Designing a minibinder against mRNA interferase

A phenylalanine in a loop near the N terminus of mRNA interferase offers its aromatic ring to a binder, amid a mix of charged and nonpolar side chains. Our 68-residue minibinder meets this surface with two helices.

Target sequence: MDFPKKGEIWLVSLEPVVGHEIGKTRPALVISNDRNNLFAETVTVLPITSKTEKIYPFEVFLPSEETHLSKDSKVKCNQIRTIDKKRLINFVSALLPEKLEKVEKALLIHLDIN

Starting binder: MEEAARQRRMKLLREIIRYYSRELRAQLRELRRTPKGSKEWKLIRALIKAARRIIRHGKAELAELEAQ

A model of the two together, with the target as the first chain:
Amino acid sequence: MDFPKKGEIWLVSLEPVVGHEIGKTRPALVISNDRNNLFAETVTVLPITSKTEKIYPFEVFLPSEETHLSKDSKVKCNQIRTIDKKRLINFVSALLPEKLEKVEKALLIHLDIN
Amino acid sequence: MEEAARQRRMKLLREIIRYYSRELRAQLRELRRTPKGSKEWKLIRALIKAARRIIRHGKAELAELEAQ
Repeated sequence: MDFPKKGEIWLVSLEPVVGHEIGKTRPALVISNDRNNLFAETVTVLPITSKTEKIYPFEVFLPSEETHLSKDSKVKCNQIRTIDKKRLINFVSALLPEKLEKVEKALLIHLDIN
Repeated sequence: MEEAARQRRMKLLREIIRYYSRELRAQLRELRRTPKGSKEWKLIRALIKAARRIIRHGKAELAELEAQ
């Protein structure tokens, strides 16, 4: 399996889950640093959903033209997950740095870091 | 696909290809200055491989859209 780079969108398997955790096979954004992404057995990801009716400050809207996904979507920073690399199925696309920075800022909002 | 959306996607793909091509060139330069076999060297090689993957996928999608 290829190295998952920070800022890439991958299709991931998030099953099994408990309660209100986001599951299914779905796109997710790799947000962990690249030294971790290469050398560790796990990566940290943010799930992506096409349910875009409301965009909270800890979420980032992703137009379909920016992601190579069939629908407009959003990143849910409040559903941050550390997953085994075996859950990564295939590369989908990569964000430009400007959008990745917006996601990082939204994550800081979720984590209450100033 | 709507023509405006297709054109926006094509524009973004060109930006992606340009950005990651610049990254790739910088990574190739840094690789030559990095001790072979070190952890840093292995990381730079992995980043080169990722940049090439991103460029390849972007070019393939751009070609597909241009053919429409």

All structures here, and all verdicts on whether a mutation strengthens, weakens or maintains binding, are computed rather than measured. Each round modifies the current lead, initially the starting binder.

Problem 1. What does glutamate in place of Lys39, in the binder's second helix, do?

Solution. Predicted affinity increases, and this variant becomes the current lead. Both side chains rest against target Phe39, but glutamate adds a salt bridge to target Arg35. Removing a positive charge beside that arginine may itself be the benefit.

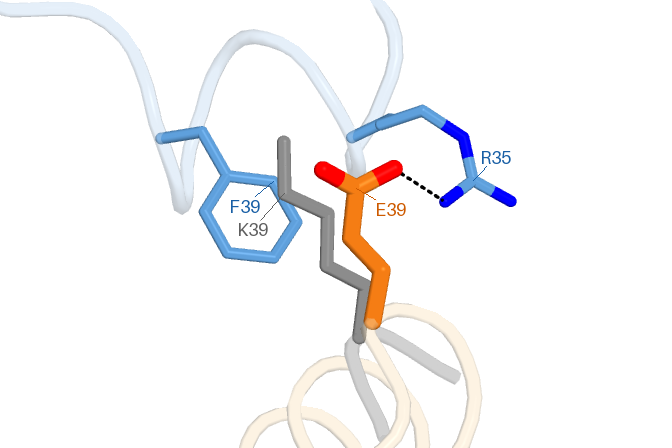
Glutamate (orange) in place of Lys39 (gray), with target Arg35 and Phe39 in blue. The close-ups each come from a single predicted structure, whose polar contacts are dashed; some don't hold up in repeat predictions, and the text doesn't count them.

Problem 2. How does methionine in place of Leu47, in the second helix, fare?

Solution. Predicted affinity decreases, so leucine stays. Leucine touches target Phe3, Lys5 and Asp34, whereas methionine reaches only Phe3. A branched side chain may suit this spot better than a long, flexible one.

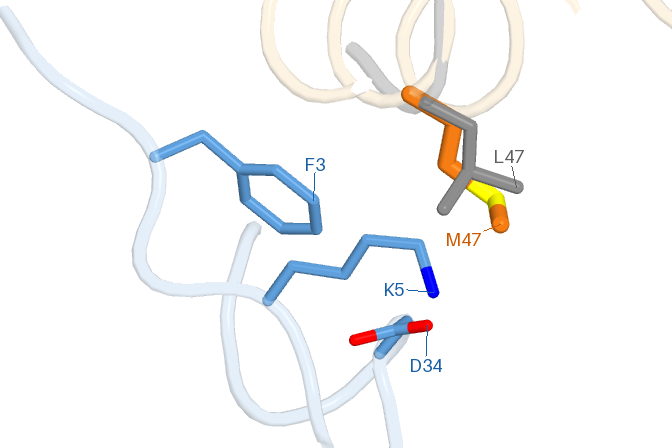
Methionine in place of Leu47, beside target Phe3, Lys5 and Asp34.

Problem 3. What follows from phenylalanine in place of Ala50, in the second helix?

Solution. Predicted affinity decreases sharply, and alanine is kept. Its methyl group lies against target Phe3 and Lys5, probably leaving no room for a ring. The variant cannot be placed reliably on the target.

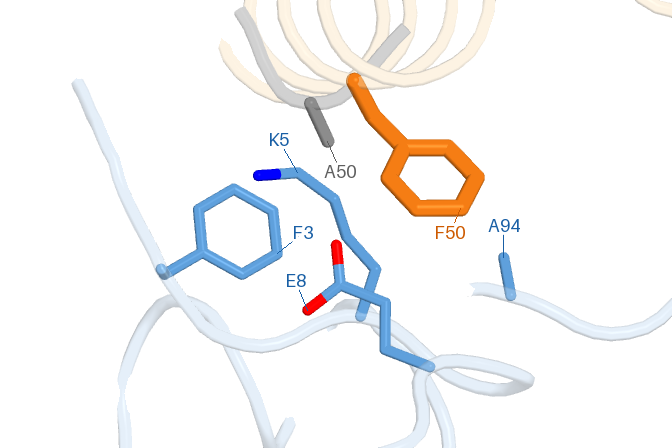
Phenylalanine in place of Ala50, with target Phe3, Lys5, Glu8 and Ala94.

Problem 4. What happens with isoleucine in place of Tyr20 and tryptophan in place of Glu40, one in each helix?

Solution. There is a large decrease in predicted affinity, and neither is retained. In the current lead, Tyr20 leans on target Ala94 and hydrogen-bonds to the backbone of target Leu95, while Glu40 pairs with target Arg35. Neither replacement offers the same chemistry, but the modelled complex is unreliable and the two effects cannot be separated.

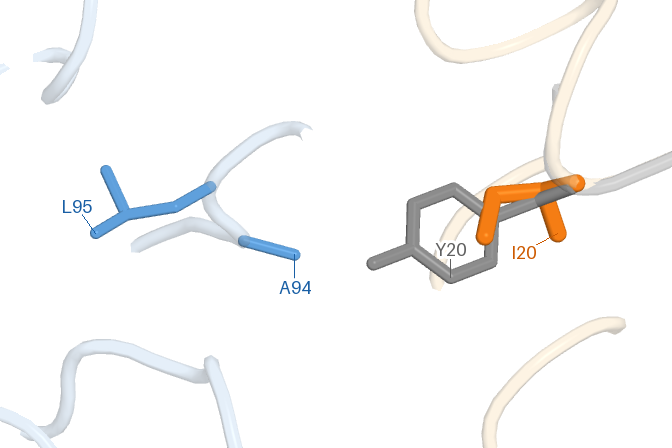
Isoleucine in place of Tyr20, overlaid on the current lead's pose near target Ala94 and Leu95.

Problem 5. What about aspartate in place of the binder's Leu47?

Solution. Predicted affinity decreases steeply, so leucine remains. No dependable binding arrangement emerges. A carboxylate is probably costly to bury against target Phe3 and near the like-charged Asp34, even with the target's Lys5 close by.

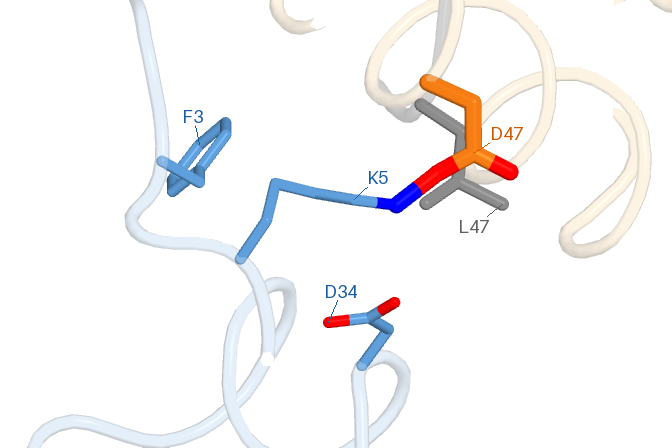
Aspartate in place of Leu47, with target Phe3, Lys5 and Asp34.

Problem 6. How does the binder respond to aspartate in place of Glu15 and lysine in place of Ala46?

Solution. Predicted affinity decreases greatly, and the pair is dropped. Glu15, in the first helix, only grazes target Leu96, while Ala46, in the second, nestles against target Phe3 and Leu38. The variant's position is uncertain. A long, charged side chain in that nonpolar niche seems the likelier cause, though this round does not isolate it.

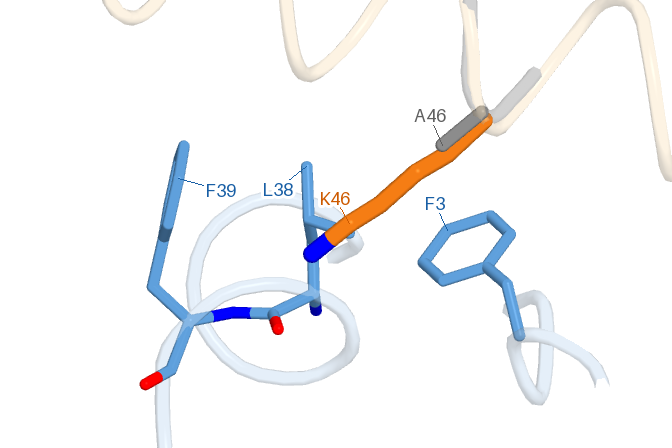
Lysine in place of Ala46, overlaid on the current lead's pose near target Phe3, Leu38 and Phe39.

Problem 7. What is the effect of aspartate in place of Glu61, late in the second helix?

Solution. Predicted affinity increases, and Asp61 joins Glu39 in the current lead. Either acid touches and hydrogen-bonds to target His68. Elsewhere, binder Leu12 gains contact with target Glu65, and binder Arg9 loses contact with His68. These small shifts do not clearly explain the gain.

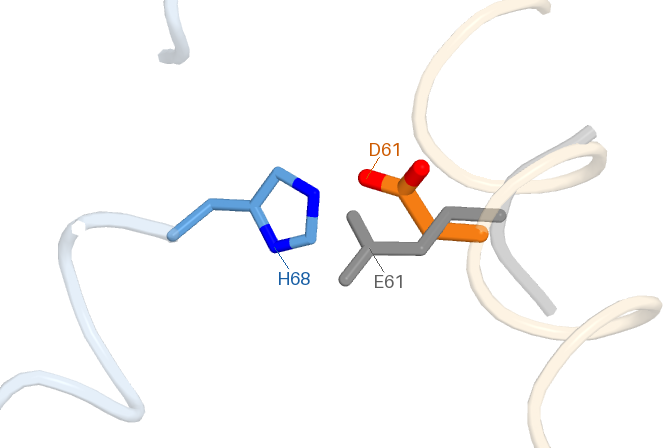
Aspartate in place of Glu61, beside target His68.

Problem 8. What comes of valine in place of Leu47 together with serine in place of Asp61?

Solution. Predicted affinity holds roughly steady, and the current lead stands. Valine keeps contact with target Phe3 but not Lys5 or Asp34, and serine gives up the hydrogen bond to target His68, scarcely reaching it. Those contacts appear dispensable, unless the two mutations offset each other.

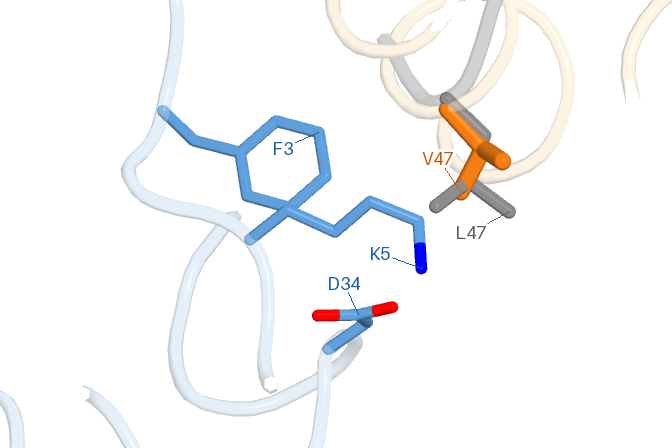
Valine in place of Leu47, with target Phe3, Lys5 and Asp34.

Problem 9. How does isoleucine in place of the binder's Glu39 compare?

Solution. Predicted affinity is about the same, so glutamate stays. Isoleucine still touches target Phe39, but target Arg35 loses both this salt bridge and its contact with binder Leu43. This suggests that the first round's gain owes more to removing lysine than to forming the bridge.

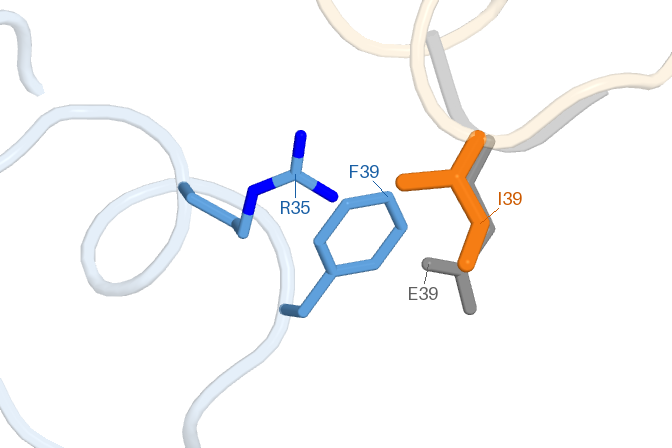
Isoleucine in place of Glu39, near target Arg35 and Phe39.

Problem 10. What do valine in place of Leu43 and glutamate in place of Asp61, both in the second helix, do together?

Solution. They decrease predicted affinity and are set aside. Leu43 lies against target Asp34, Arg35 and Leu38, and valine trades Asp34 for target Phe39. Glu61 keeps the hydrogen bond to target His68, which binder Arg9 touches again. Undoing round 7 could account for the decrease, so valine's part is unclear.

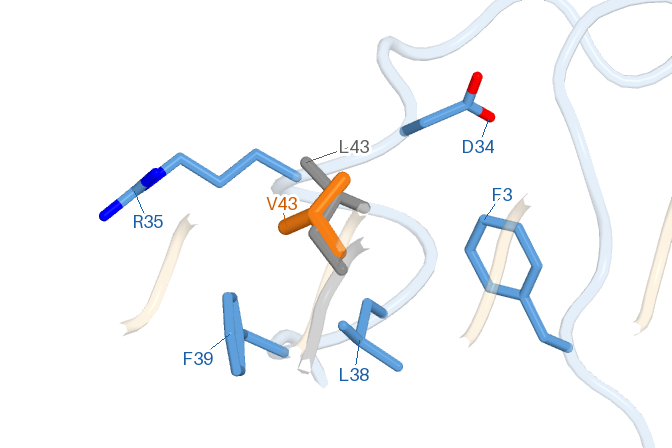
Valine in place of Leu43, with target Phe3, Asp34, Arg35, Leu38 and Phe39.

Problem 11. What does arginine in place of the binder's Tyr20 do?

Solution. Predicted affinity decreases sharply, and tyrosine is retained. Arginine hardly meets target Ala94 and lacks the hydrogen bond to the target's Leu95 backbone, while binder Ile54 loses contact with target Glu8. The rigid ring probably supplies packing and positions its hydroxyl in a way flexible arginine cannot copy.

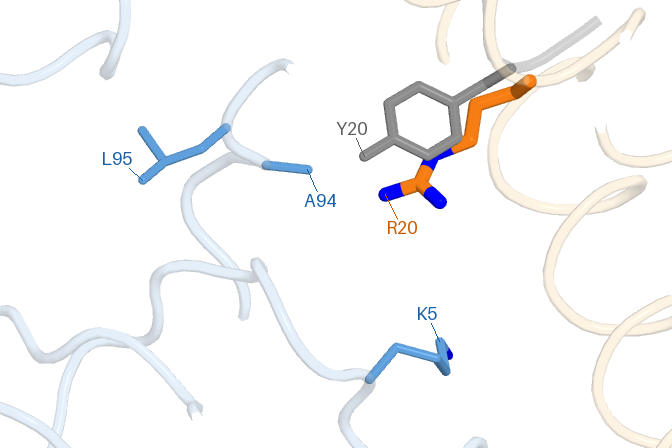
Arginine in place of Tyr20, near target Lys5, Ala94 and Leu95.

Problem 12. How does aspartate in place of the binder's Glu40 fare?

Solution. Predicted affinity is essentially unchanged, and Glu40 stays. The shorter acid still forms a salt bridge with target Arg35, whose flexibility may accommodate either length. Binder Arg9 also picks up contact with target His68.

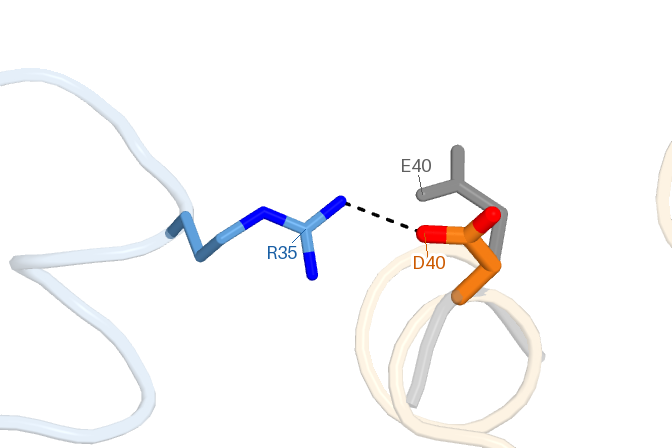
Aspartate in place of Glu40, beside target Arg35.

Problem 13. What results from glutamate in place of Leu12, in the first helix, and leucine in place of Ala50?

Solution. Predicted affinity decreases greatly, and both are discarded. The variant has no trustworthy pose. Leu12 sits against target Glu65 and Glu66, which could repel another acid, and leucine at position 50 could crowd target Phe3 and Lys5. Either or both may be responsible.

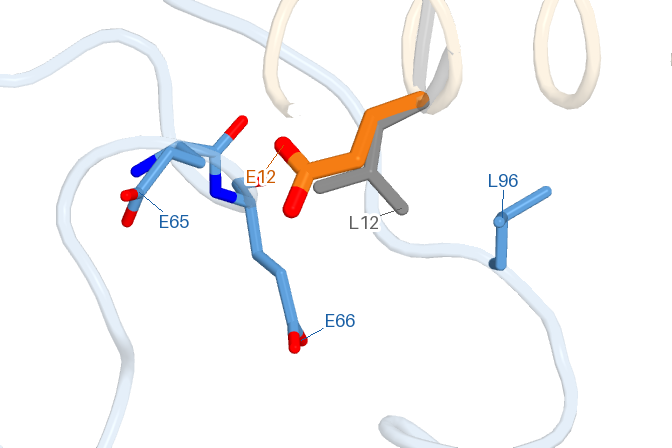
Glutamate in place of Leu12, overlaid on the current lead's pose near target Glu65, Glu66 and Leu96.

Problem 14. What about lysine in place of Arg8, in the first helix, with aspartate in place of Glu40?

Solution. Predicted affinity stays about level, leaving the current lead in place. Lysine touches target Glu65 without arginine's salt bridge. As in round 12, Asp40 pairs with target Arg35 and binder Arg9 meets target His68, so the bridge from position 8 seems to matter little.

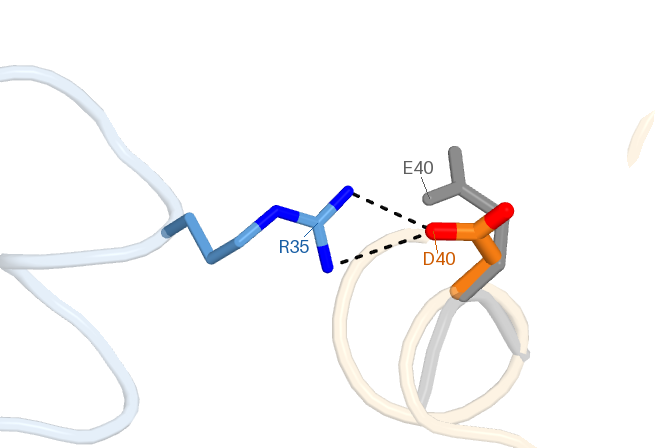
Aspartate in place of Glu40, with target Arg35.

Problem 15. What happens with lysine in place of Ala5 and phenylalanine in place of Leu12, both in the first helix?

Solution. Predicted affinity increases, and both enter the current lead. Alanine merely brushes target Glu65, whereas the new lysine hydrogen-bonds to target Ser64. Phenylalanine keeps leucine's contact with target Glu66 and exchanges Glu65 for the nonpolar Leu96, while binder Arg8 adds packing against Glu65. The hydrogen bond, the hydrophobic contact or both may contribute.

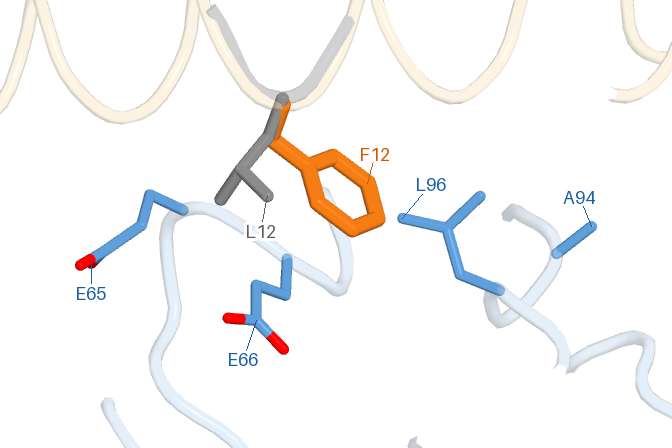
Phenylalanine in place of Leu12, with target Glu65, Glu66, Ala94 and Leu96.

Problem 16. How do tyrosine in place of Leu43 and glycine in place of Ala46 affect the binder?

Solution. Predicted affinity decreases, and neither is kept. Tyrosine adds target Phe39 to leucine's contacts, but glycine all but loses target Phe3 and Leu38. Binder Glu39 loses its bridge to target Arg35, and binder Leu47 parts from target Phe3 and Lys5. The ring may displace the helix, or glycine may loosen it.

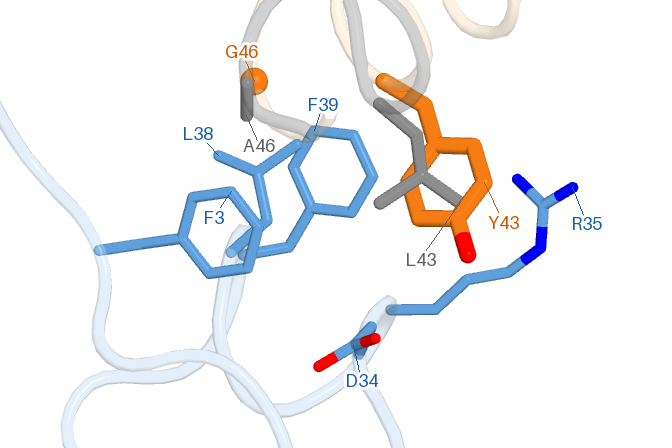
Tyrosine in place of Leu43 and glycine in place of Ala46, with target Phe3, Asp34, Arg35, Leu38 and Phe39.

Problem 17. What does glutamine in place of the binder's Glu40 do?

Solution. Predicted affinity is much the same, so glutamate remains. A hydrogen bond to target Arg35 replaces the salt bridge, suggesting that a neutral polar partner suffices.

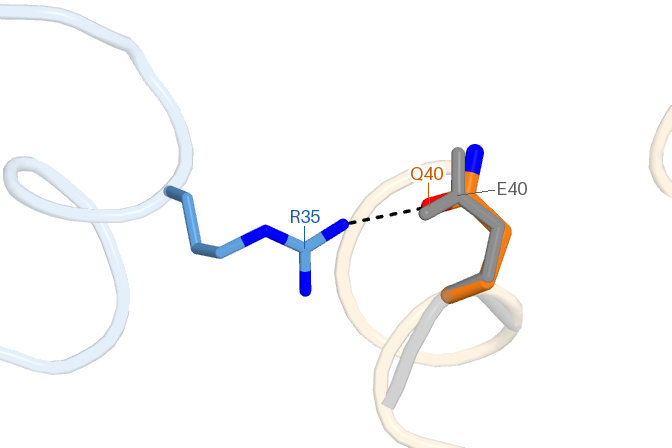
Glutamine in place of Glu40, beside target Arg35.

The best design is the lead from round 15, carrying Lys5, Phe12, Glu39 and Asp61. Its predicted affinity is far above that of the starting binder, and its interface is modelled with confidence.

Final binder: MEEAKRQRRMKFLREIIRYYSRELRAQLRELRRTPKGSEEWKLIRALIKAARRIIRHGKADLAELEAQ

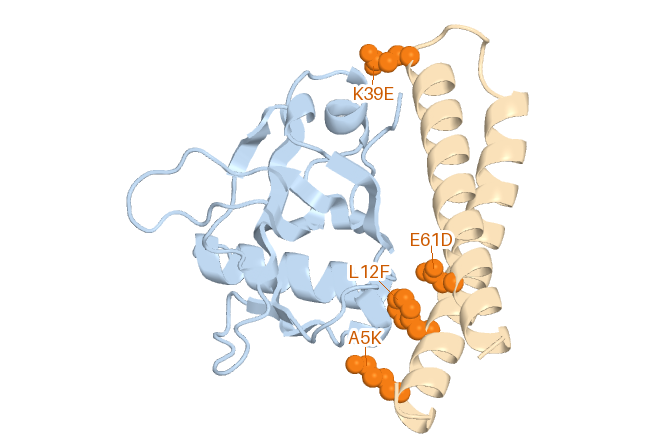
The final complex, with the target pale blue, the binder pale orange and the side chains that differ from the start as orange spheres.

The predictions favor a close, nonpolar fit around target Phe3: small alanines at binder positions 46 and 50, leucine at 43, and a branched hydrophobic residue at 47. On the first helix they favor Tyr20 against target Ala94 and Leu95, and the pairing of Lys5 and Phe12 facing target Ser64, Glu66 and Leu96. Binder Arg53, Ile54 and His57 cover target Phe91, and binder Ile16 and Tyr19 meet target Leu96, though no round tests these positions.

Elsewhere the predictions allow more choice. Near target Arg35, binder position 39 takes glutamate or isoleucine, and 40 takes either acid or glutamine. At 61, aspartate is preferred to glutamate. The predictions argue against lysine at 39, methionine or especially aspartate at 47, bulk at 50 and arginine at 20. Paired mutations also suggest caution with lysine or glycine at 46 and an acid at 12.